# Fitting a minibinder to a Sphingomonadaceae repressor

The starting design is a 63-residue minibinder that lays an N-terminal loop and two helices against a putative transcriptional repressor from Sphingomonadaceae. It covers a largely helical surface where nonpolar patches lie beside charged side chains.

Target sequence: MQHEADGRARILAAARTLFSANGFHQTSMAQLASAAQVSVGQIYRLFKGKEEVIEALVRIDSDAWTAQMTILRSRLDAHELSAEQAFEAMLLHSTDEKEEALLFEIMAEAFRNEAVGKMIGQLCIGFRVVLRDFACVANPDLSGEALDAAEELLLACMFGLGHRTLSRPKLPAASTARRAAETIVAGLKAIH

Starting design: MRFRFSGNSETFEAALRLLRYMIDYARRRIDDDGGDDGEEREEYRQVIFHLAFIAFILFLFRS

Folding the sequences together gives this model.
Amino acid sequence: MQHEADGRARILAAARTLFSANGFHQTSMAQLASAAQVSVGQIYRLFKGKEEVIEALVRIDSDAWTAQMTILRSRLDAHELSAEQAFEAMLLHSTDEKEEALLFEIMAEAFRNEAVGKMIGQLCIGFRVVLRDFACVANPDLSGEALDAAEELLLACMFGLGHRTLSRPKLPAASTARRAAETIVAGLKAIH
Amino acid sequence: MRFRFSGNSETFEAALRLLRYMIDYARRRIDDDGGDDGEEREEYRQVIFHLAFIAFILFLFRS
């Protein structure tokens, strides 16, 4: 049991590295097993294939993000944050420049691999719930098509932020997060 | 298909209009500040760059 949990953790750490560096298709289960210092038999006992490894990685990150959003919502409810401050924090929690290549590989695979695409679609259901909730905090009058549009834009913002450095920004995310949040909230308040 | 944004074209176009509003908002902040706060102006320029990339992402995931 304990060595199995250790093996799982090593496989997932190896996958973050190898998928980021070499891409999903160029990484084999045997290469993952070798990098994780587990046998091929052990890796297949834990994961039926690379798709299950990706699913495990994405679920860990999704759960962590959702937990952080729950904390932000509590602070909003306690009047500790303005809407702009909450969106600023959301943007900062949604940015990890070290993981951008991995996120890009997973998104690209979702286009070509039905299992990965279905998994990503299922995770987005949860993201959409959170984003709609925060949109309504910024503008309580949002409903119907306007709220649907806000949801789509905010989801696009989340995916775009995962590849932020591709635009070769002059300032780091933290330096611009406040102005991005102000711009997002201004937009949300302007639609109806 | 796999992952994509809404299949409703009206919602997609509304999201693009919202994005356009946000870009115009940031541009007005750059123009209206004059030169009083060069750091704030540069911050809004970076916001505009990121919003343009988001437009690309919206296009990329449209089926």

All structures and binding effects here are computed predictions, not measurements. Each swap is made in the template, meaning the best design so far, and judged against it.

## Along the second helix

How does the I54V design compare with the starting template in affinity for the target?

Prediction: It outperforms the template. In the binder's second helix, Ile54 rests against target Ala156 and Cys157, and Val54 keeps both partners. Valine is also branched and nonpolar but one carbon smaller, so it may fit more comfortably, though the contacts alone do not explain the gain. I54V joins the template.

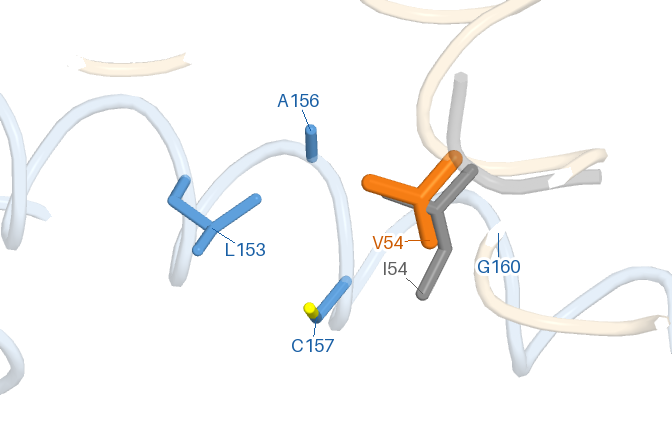
I54V, with the old side chain in gray, the new one in orange, and target Leu153, Ala156, Cys157 and Gly160 in blue. In every panel, a dashed line is a polar contact in that particular model; a bond that most other predictions lack is treated as absent in the text.

Does E43W impair binding?

Prediction: Yes, severely. Binder Glu43 lies against target Leu171, Ser175 and Arg179, forming a salt bridge with the arginine. Tryptophan reaches the same residues but cannot pair with the charge, and binder Glu40 also loses touch with Arg179. The missing charge pairing is the likely cost, and Glu43 stays.

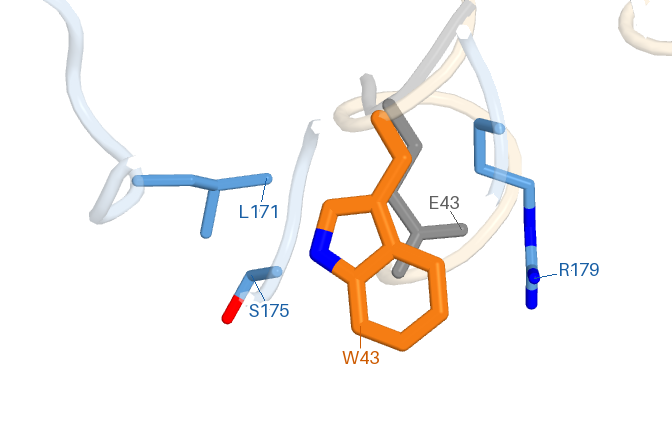
E43W beside target Leu171, Ser175 and Arg179.

Does F53Y enhance binding?

Prediction: No, binding is essentially unaltered. Either ring at binder position 53 covers target Gly160 and His163. The tyrosine hydroxyl adds a hydrogen bond to His163, which may only repay the cost of shedding water. The template keeps Phe53.

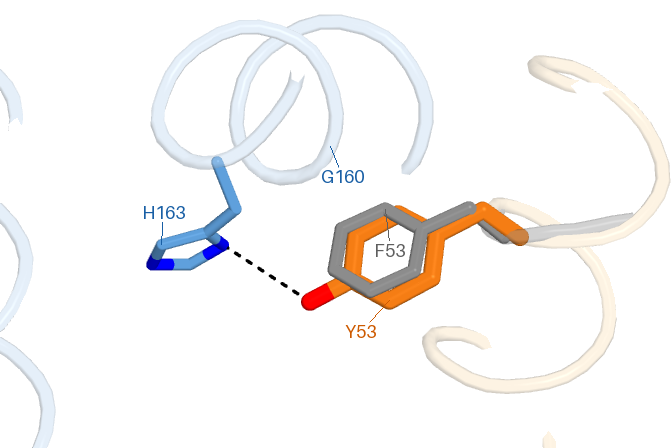
F53Y with target Gly160 and His163.

Is Q46E deleterious to binding?

Prediction: No, it is neutral. Binder Gln46 meets Pro169 and Leu171 in a target loop. Glutamate retains these contacts and adds a salt bridge to target Arg164, plus hydrogen bonds to Thr176 and the backbone of Lys170 and Leu171. The penalty for partly burying a charge may cancel those additions. The swap is not kept.

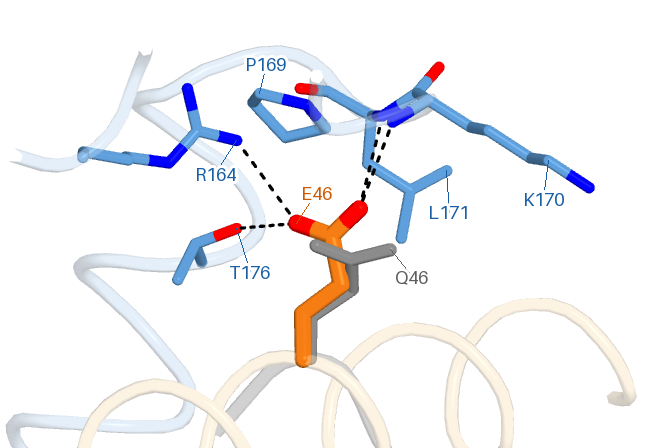
Q46E among target Arg164, Pro169, Lys170, Leu171 and Thr176.

## The N-terminal loop and nearby helix positions

Is F3L a neutral change as far as binding goes?

Prediction: Yes, neutral. In the binder's loop, Phe3 spans target Ala110, Ile120, Gly121, Cys124 and Phe159, whereas leucine reaches only Ile120. Contacts also shift elsewhere, with binder Leu58 meeting target Leu153. Either such shifts compensate or the ring contributes less than its reach suggests. Phe3 remains.

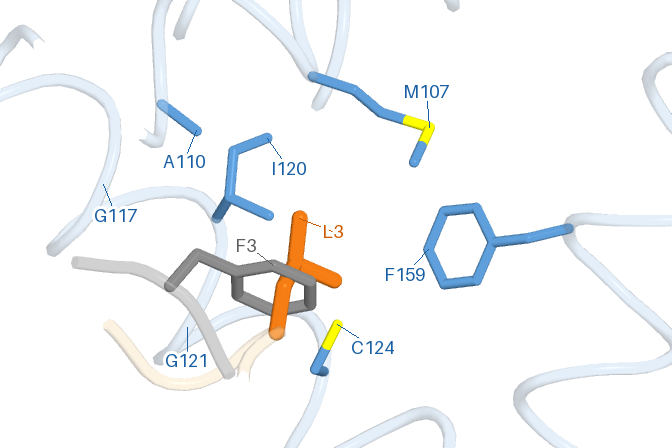
F3L near target Ala110, Ile120, Gly121, Cys124 and Phe159.

Would S6L be a gain or a loss for binding?

Prediction: Neither one. Binder Ser6 touches target Glu152 and hydrogen-bonds to it through the loop's backbone. Leucine leans on target Arg128 instead, apparently an even exchange of a polar bond for side-chain packing. The template is unchanged.

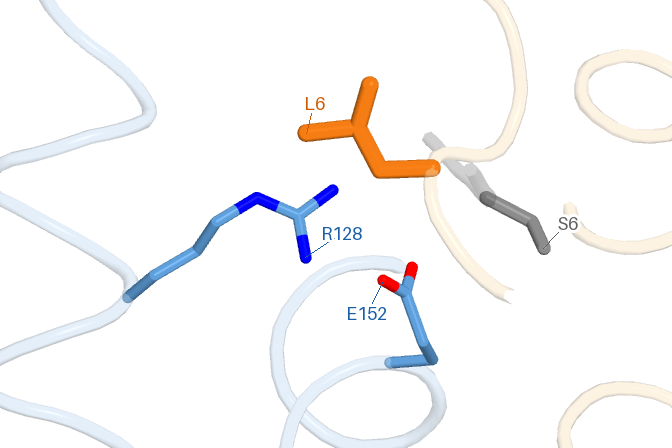
S6L with target Arg128 and Glu152.

How does the L60P design compare with the template in affinity?

Prediction: It falls short. Leu60, near the end of the binder's second helix, sits against target Phe111, while proline finds no lasting partner. Binder Phe3 also parts from target Ile120 and Cys124. Proline lacks the backbone NH used in helical hydrogen bonds, so it may fray the helix as well as remove a nonpolar contact. Leu60 stays.

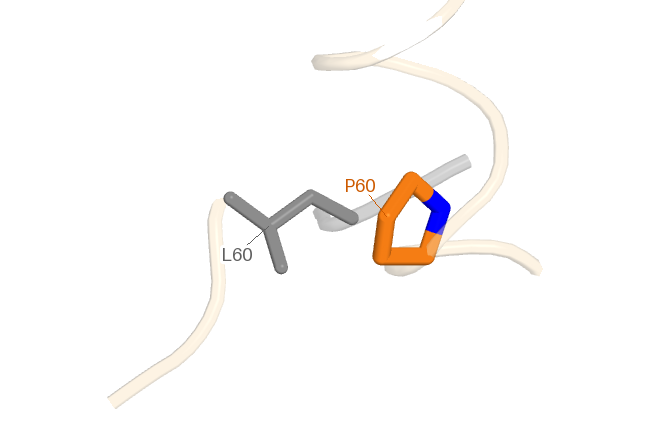
L60P, with the old binder superimposed on the new pose.

Does A15F impair binding?

Prediction: Yes, binding is greatly impaired. Ala15, in the binder's first helix, tucks against target Ala149. Phenylalanine instead meets target Glu152 and Leu153, while binder Phe3 loses Ile120, Cys124 and Phe159. The large ring probably disturbs how the helix and loop settle onto the target. The template retains Ala15.

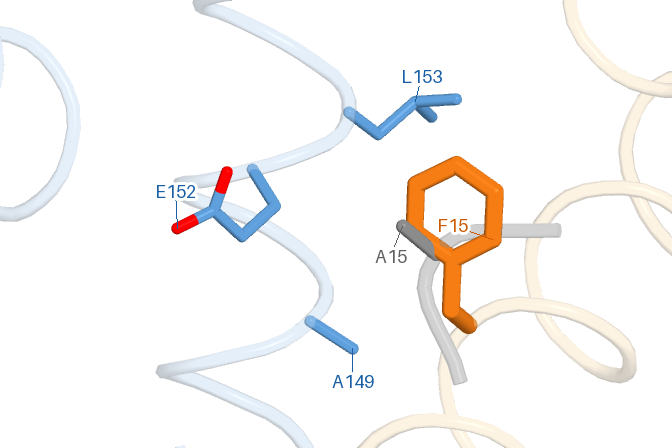
A15F beside target Ala149, Glu152 and Leu153.

Does F3V enhance binding?

Prediction: No, binding stays about the same. Of the broad target patch under binder Phe3, valine retains only Ile120, while binder Ser6 gains hydrogen bonds to target Arg128 and Glu152. Together with F3L, this suggests a loop that can adjust to smaller nonpolar residues. The swap is set aside.

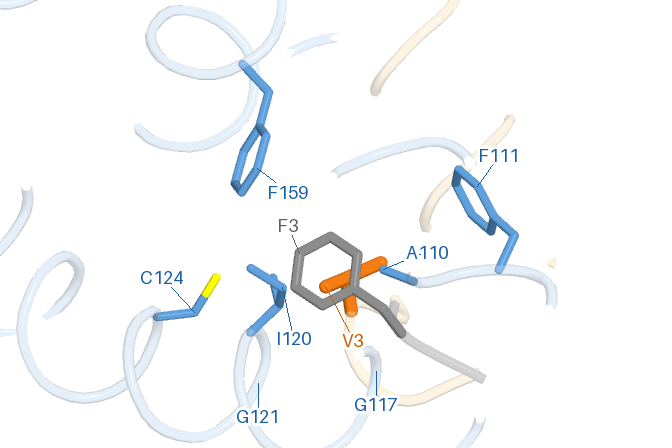
F3V near target Ala110, Ile120, Gly121, Cys124 and Phe159.

## Across the faces and edges of both helices

Is F53W deleterious to binding?

Prediction: No, it is neutral. Tryptophan at binder position 53 still covers target Gly160 but gives up phenylalanine's contact with His163. Since phenylalanine, tyrosine and tryptophan fare alike, a ring lying over the glycine may be sufficient. Phe53 is retained.

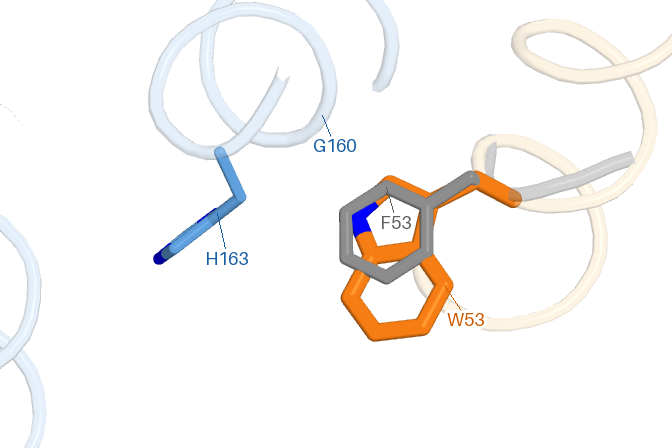
F53W with target Gly160 and His163.

Is Y25R a neutral change for binding?

Prediction: No, it is detrimental. Tyr25, in the binder's first helix, lies across target Thr183 and Ala186, but arginine holds only Ala186. A flexible, charged chain probably covers these small residues less well than a flat ring does. Tyr25 stays.

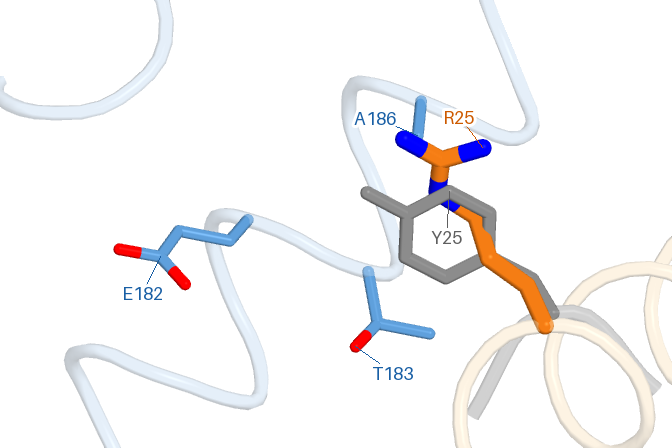
Y25R beside target Glu182, Thr183 and Ala186.

Would Y25K be a gain or a loss for binding?

Prediction: A large loss. Lysine likewise keeps target Ala186 and loses Thr183, and binder Arg29 now sits near the similarly charged target Arg179. That repulsion, along with lysine's lack of any flat group, may explain why this swap costs more than Y25R. It is discarded.

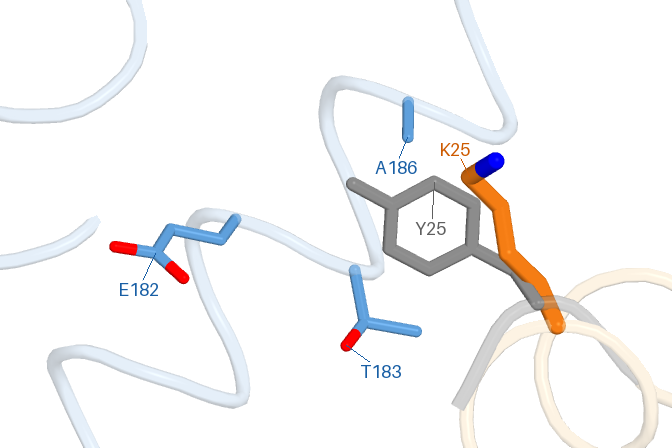
Y25K beside target Glu182, Thr183 and Ala186.

How does the E10K design compare with the template in affinity?

Prediction: It matches the template closely. Glu10, in the binder's first helix, only grazes target Glu145, and so does lysine. Reversing the charge could turn repulsion into attraction, but water probably screens such a glancing encounter. Glu10 remains.

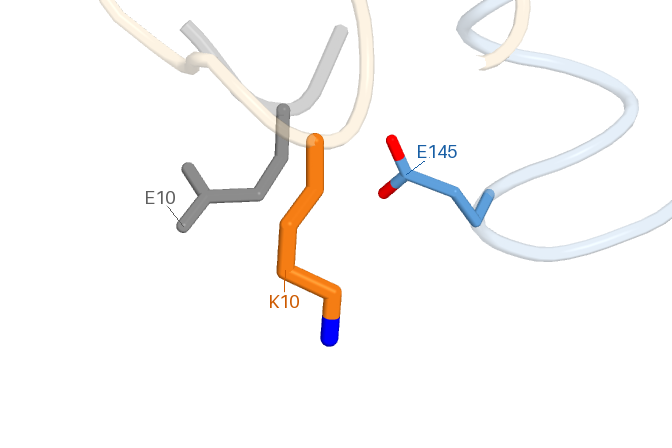
E10K with target Glu145.

Does H50F impair binding?

Prediction: No, it improves binding. His50, in the binder's second helix, contacts target Leu161 and Arg164. Phenylalanine keeps Leu161, leaves Arg164 and spreads over Cys157, Gly160 and His163. A nonpolar ring plausibly suits this mostly uncharged patch better than polar histidine, with the glycine leaving room for it. H50F joins I54V in the template.

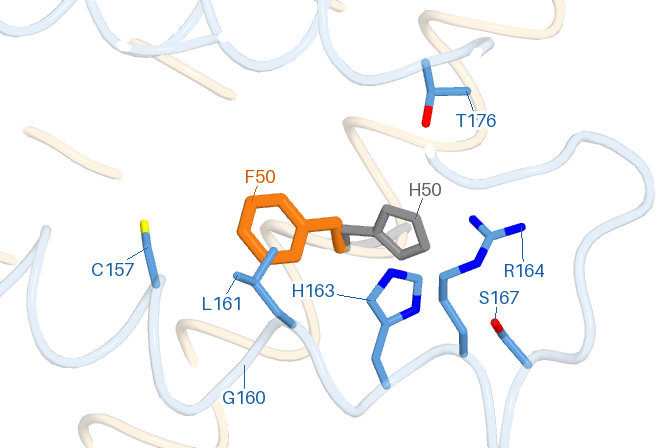
H50F among target Cys157, Gly160, Leu161, His163 and Arg164.

Does E42L enhance binding?

Prediction: No, binding is practically unaltered. Glu42, in the binder's second helix, rests on target Leu171. Leucine could offer a nonpolar partner but hardly reaches it. Elsewhere, binder Gln46 gains a hydrogen bond to the Leu171 backbone and binder Glu40 loses its salt bridge to target Arg179, changes that may offset each other. The swap is not adopted.

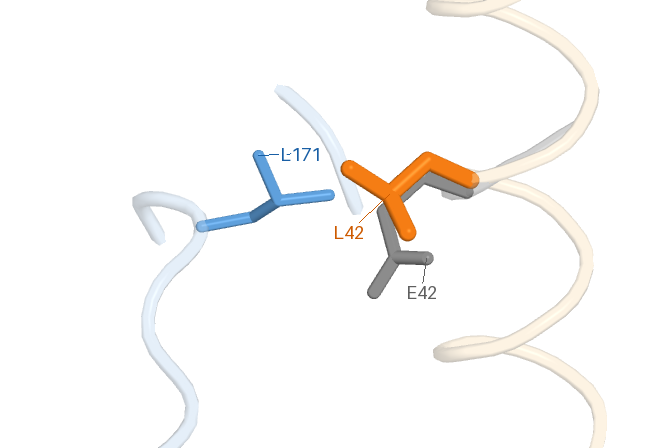
E42L with target Leu171.

## The whole interface

The best design carries I54V and H50F and is predicted to bind far better than the starting design, with a confidently modelled interface.

Final design: MRFRFSGNSETFEAALRLLRYMIDYARRRIDDDGGDDGEEREEYRQVIFFLAFVAFILFLFRS

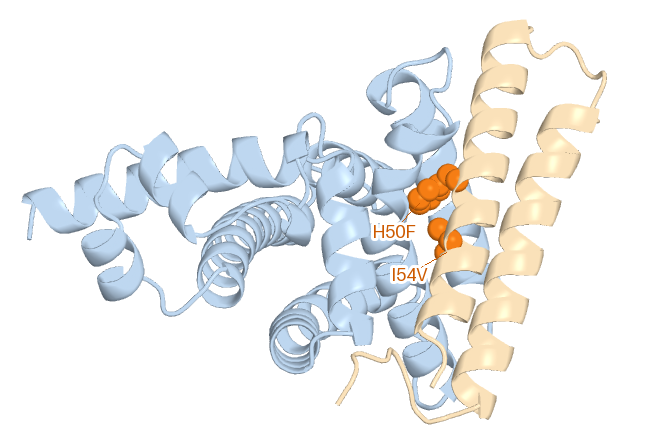
The final complex, with the target in pale blue, the binder in pale orange, and binder Val54 and Phe50 as orange spheres.

The predictions favor a close nonpolar fit between the binder's second helix and the target stretch from Ala156 to His163: phenylalanine at binder position 50, compact valine at 54, and any of the tested aromatic rings at 53. Around this core, they favor glutamate at 43 to pair with target Arg179, leucine at 60 against target Phe111, a small residue at 15, and tyrosine at 25 across target Thr183 and Ala186.

Binder positions 3, 6, 10, 42 and 46 accept the swaps tried without a predicted gain, even where new hydrogen bonds appear. The models advise against a bulky ring at 15, a flexible positive side chain at 25, trading the salt bridge at 43 for tryptophan, and proline at 60.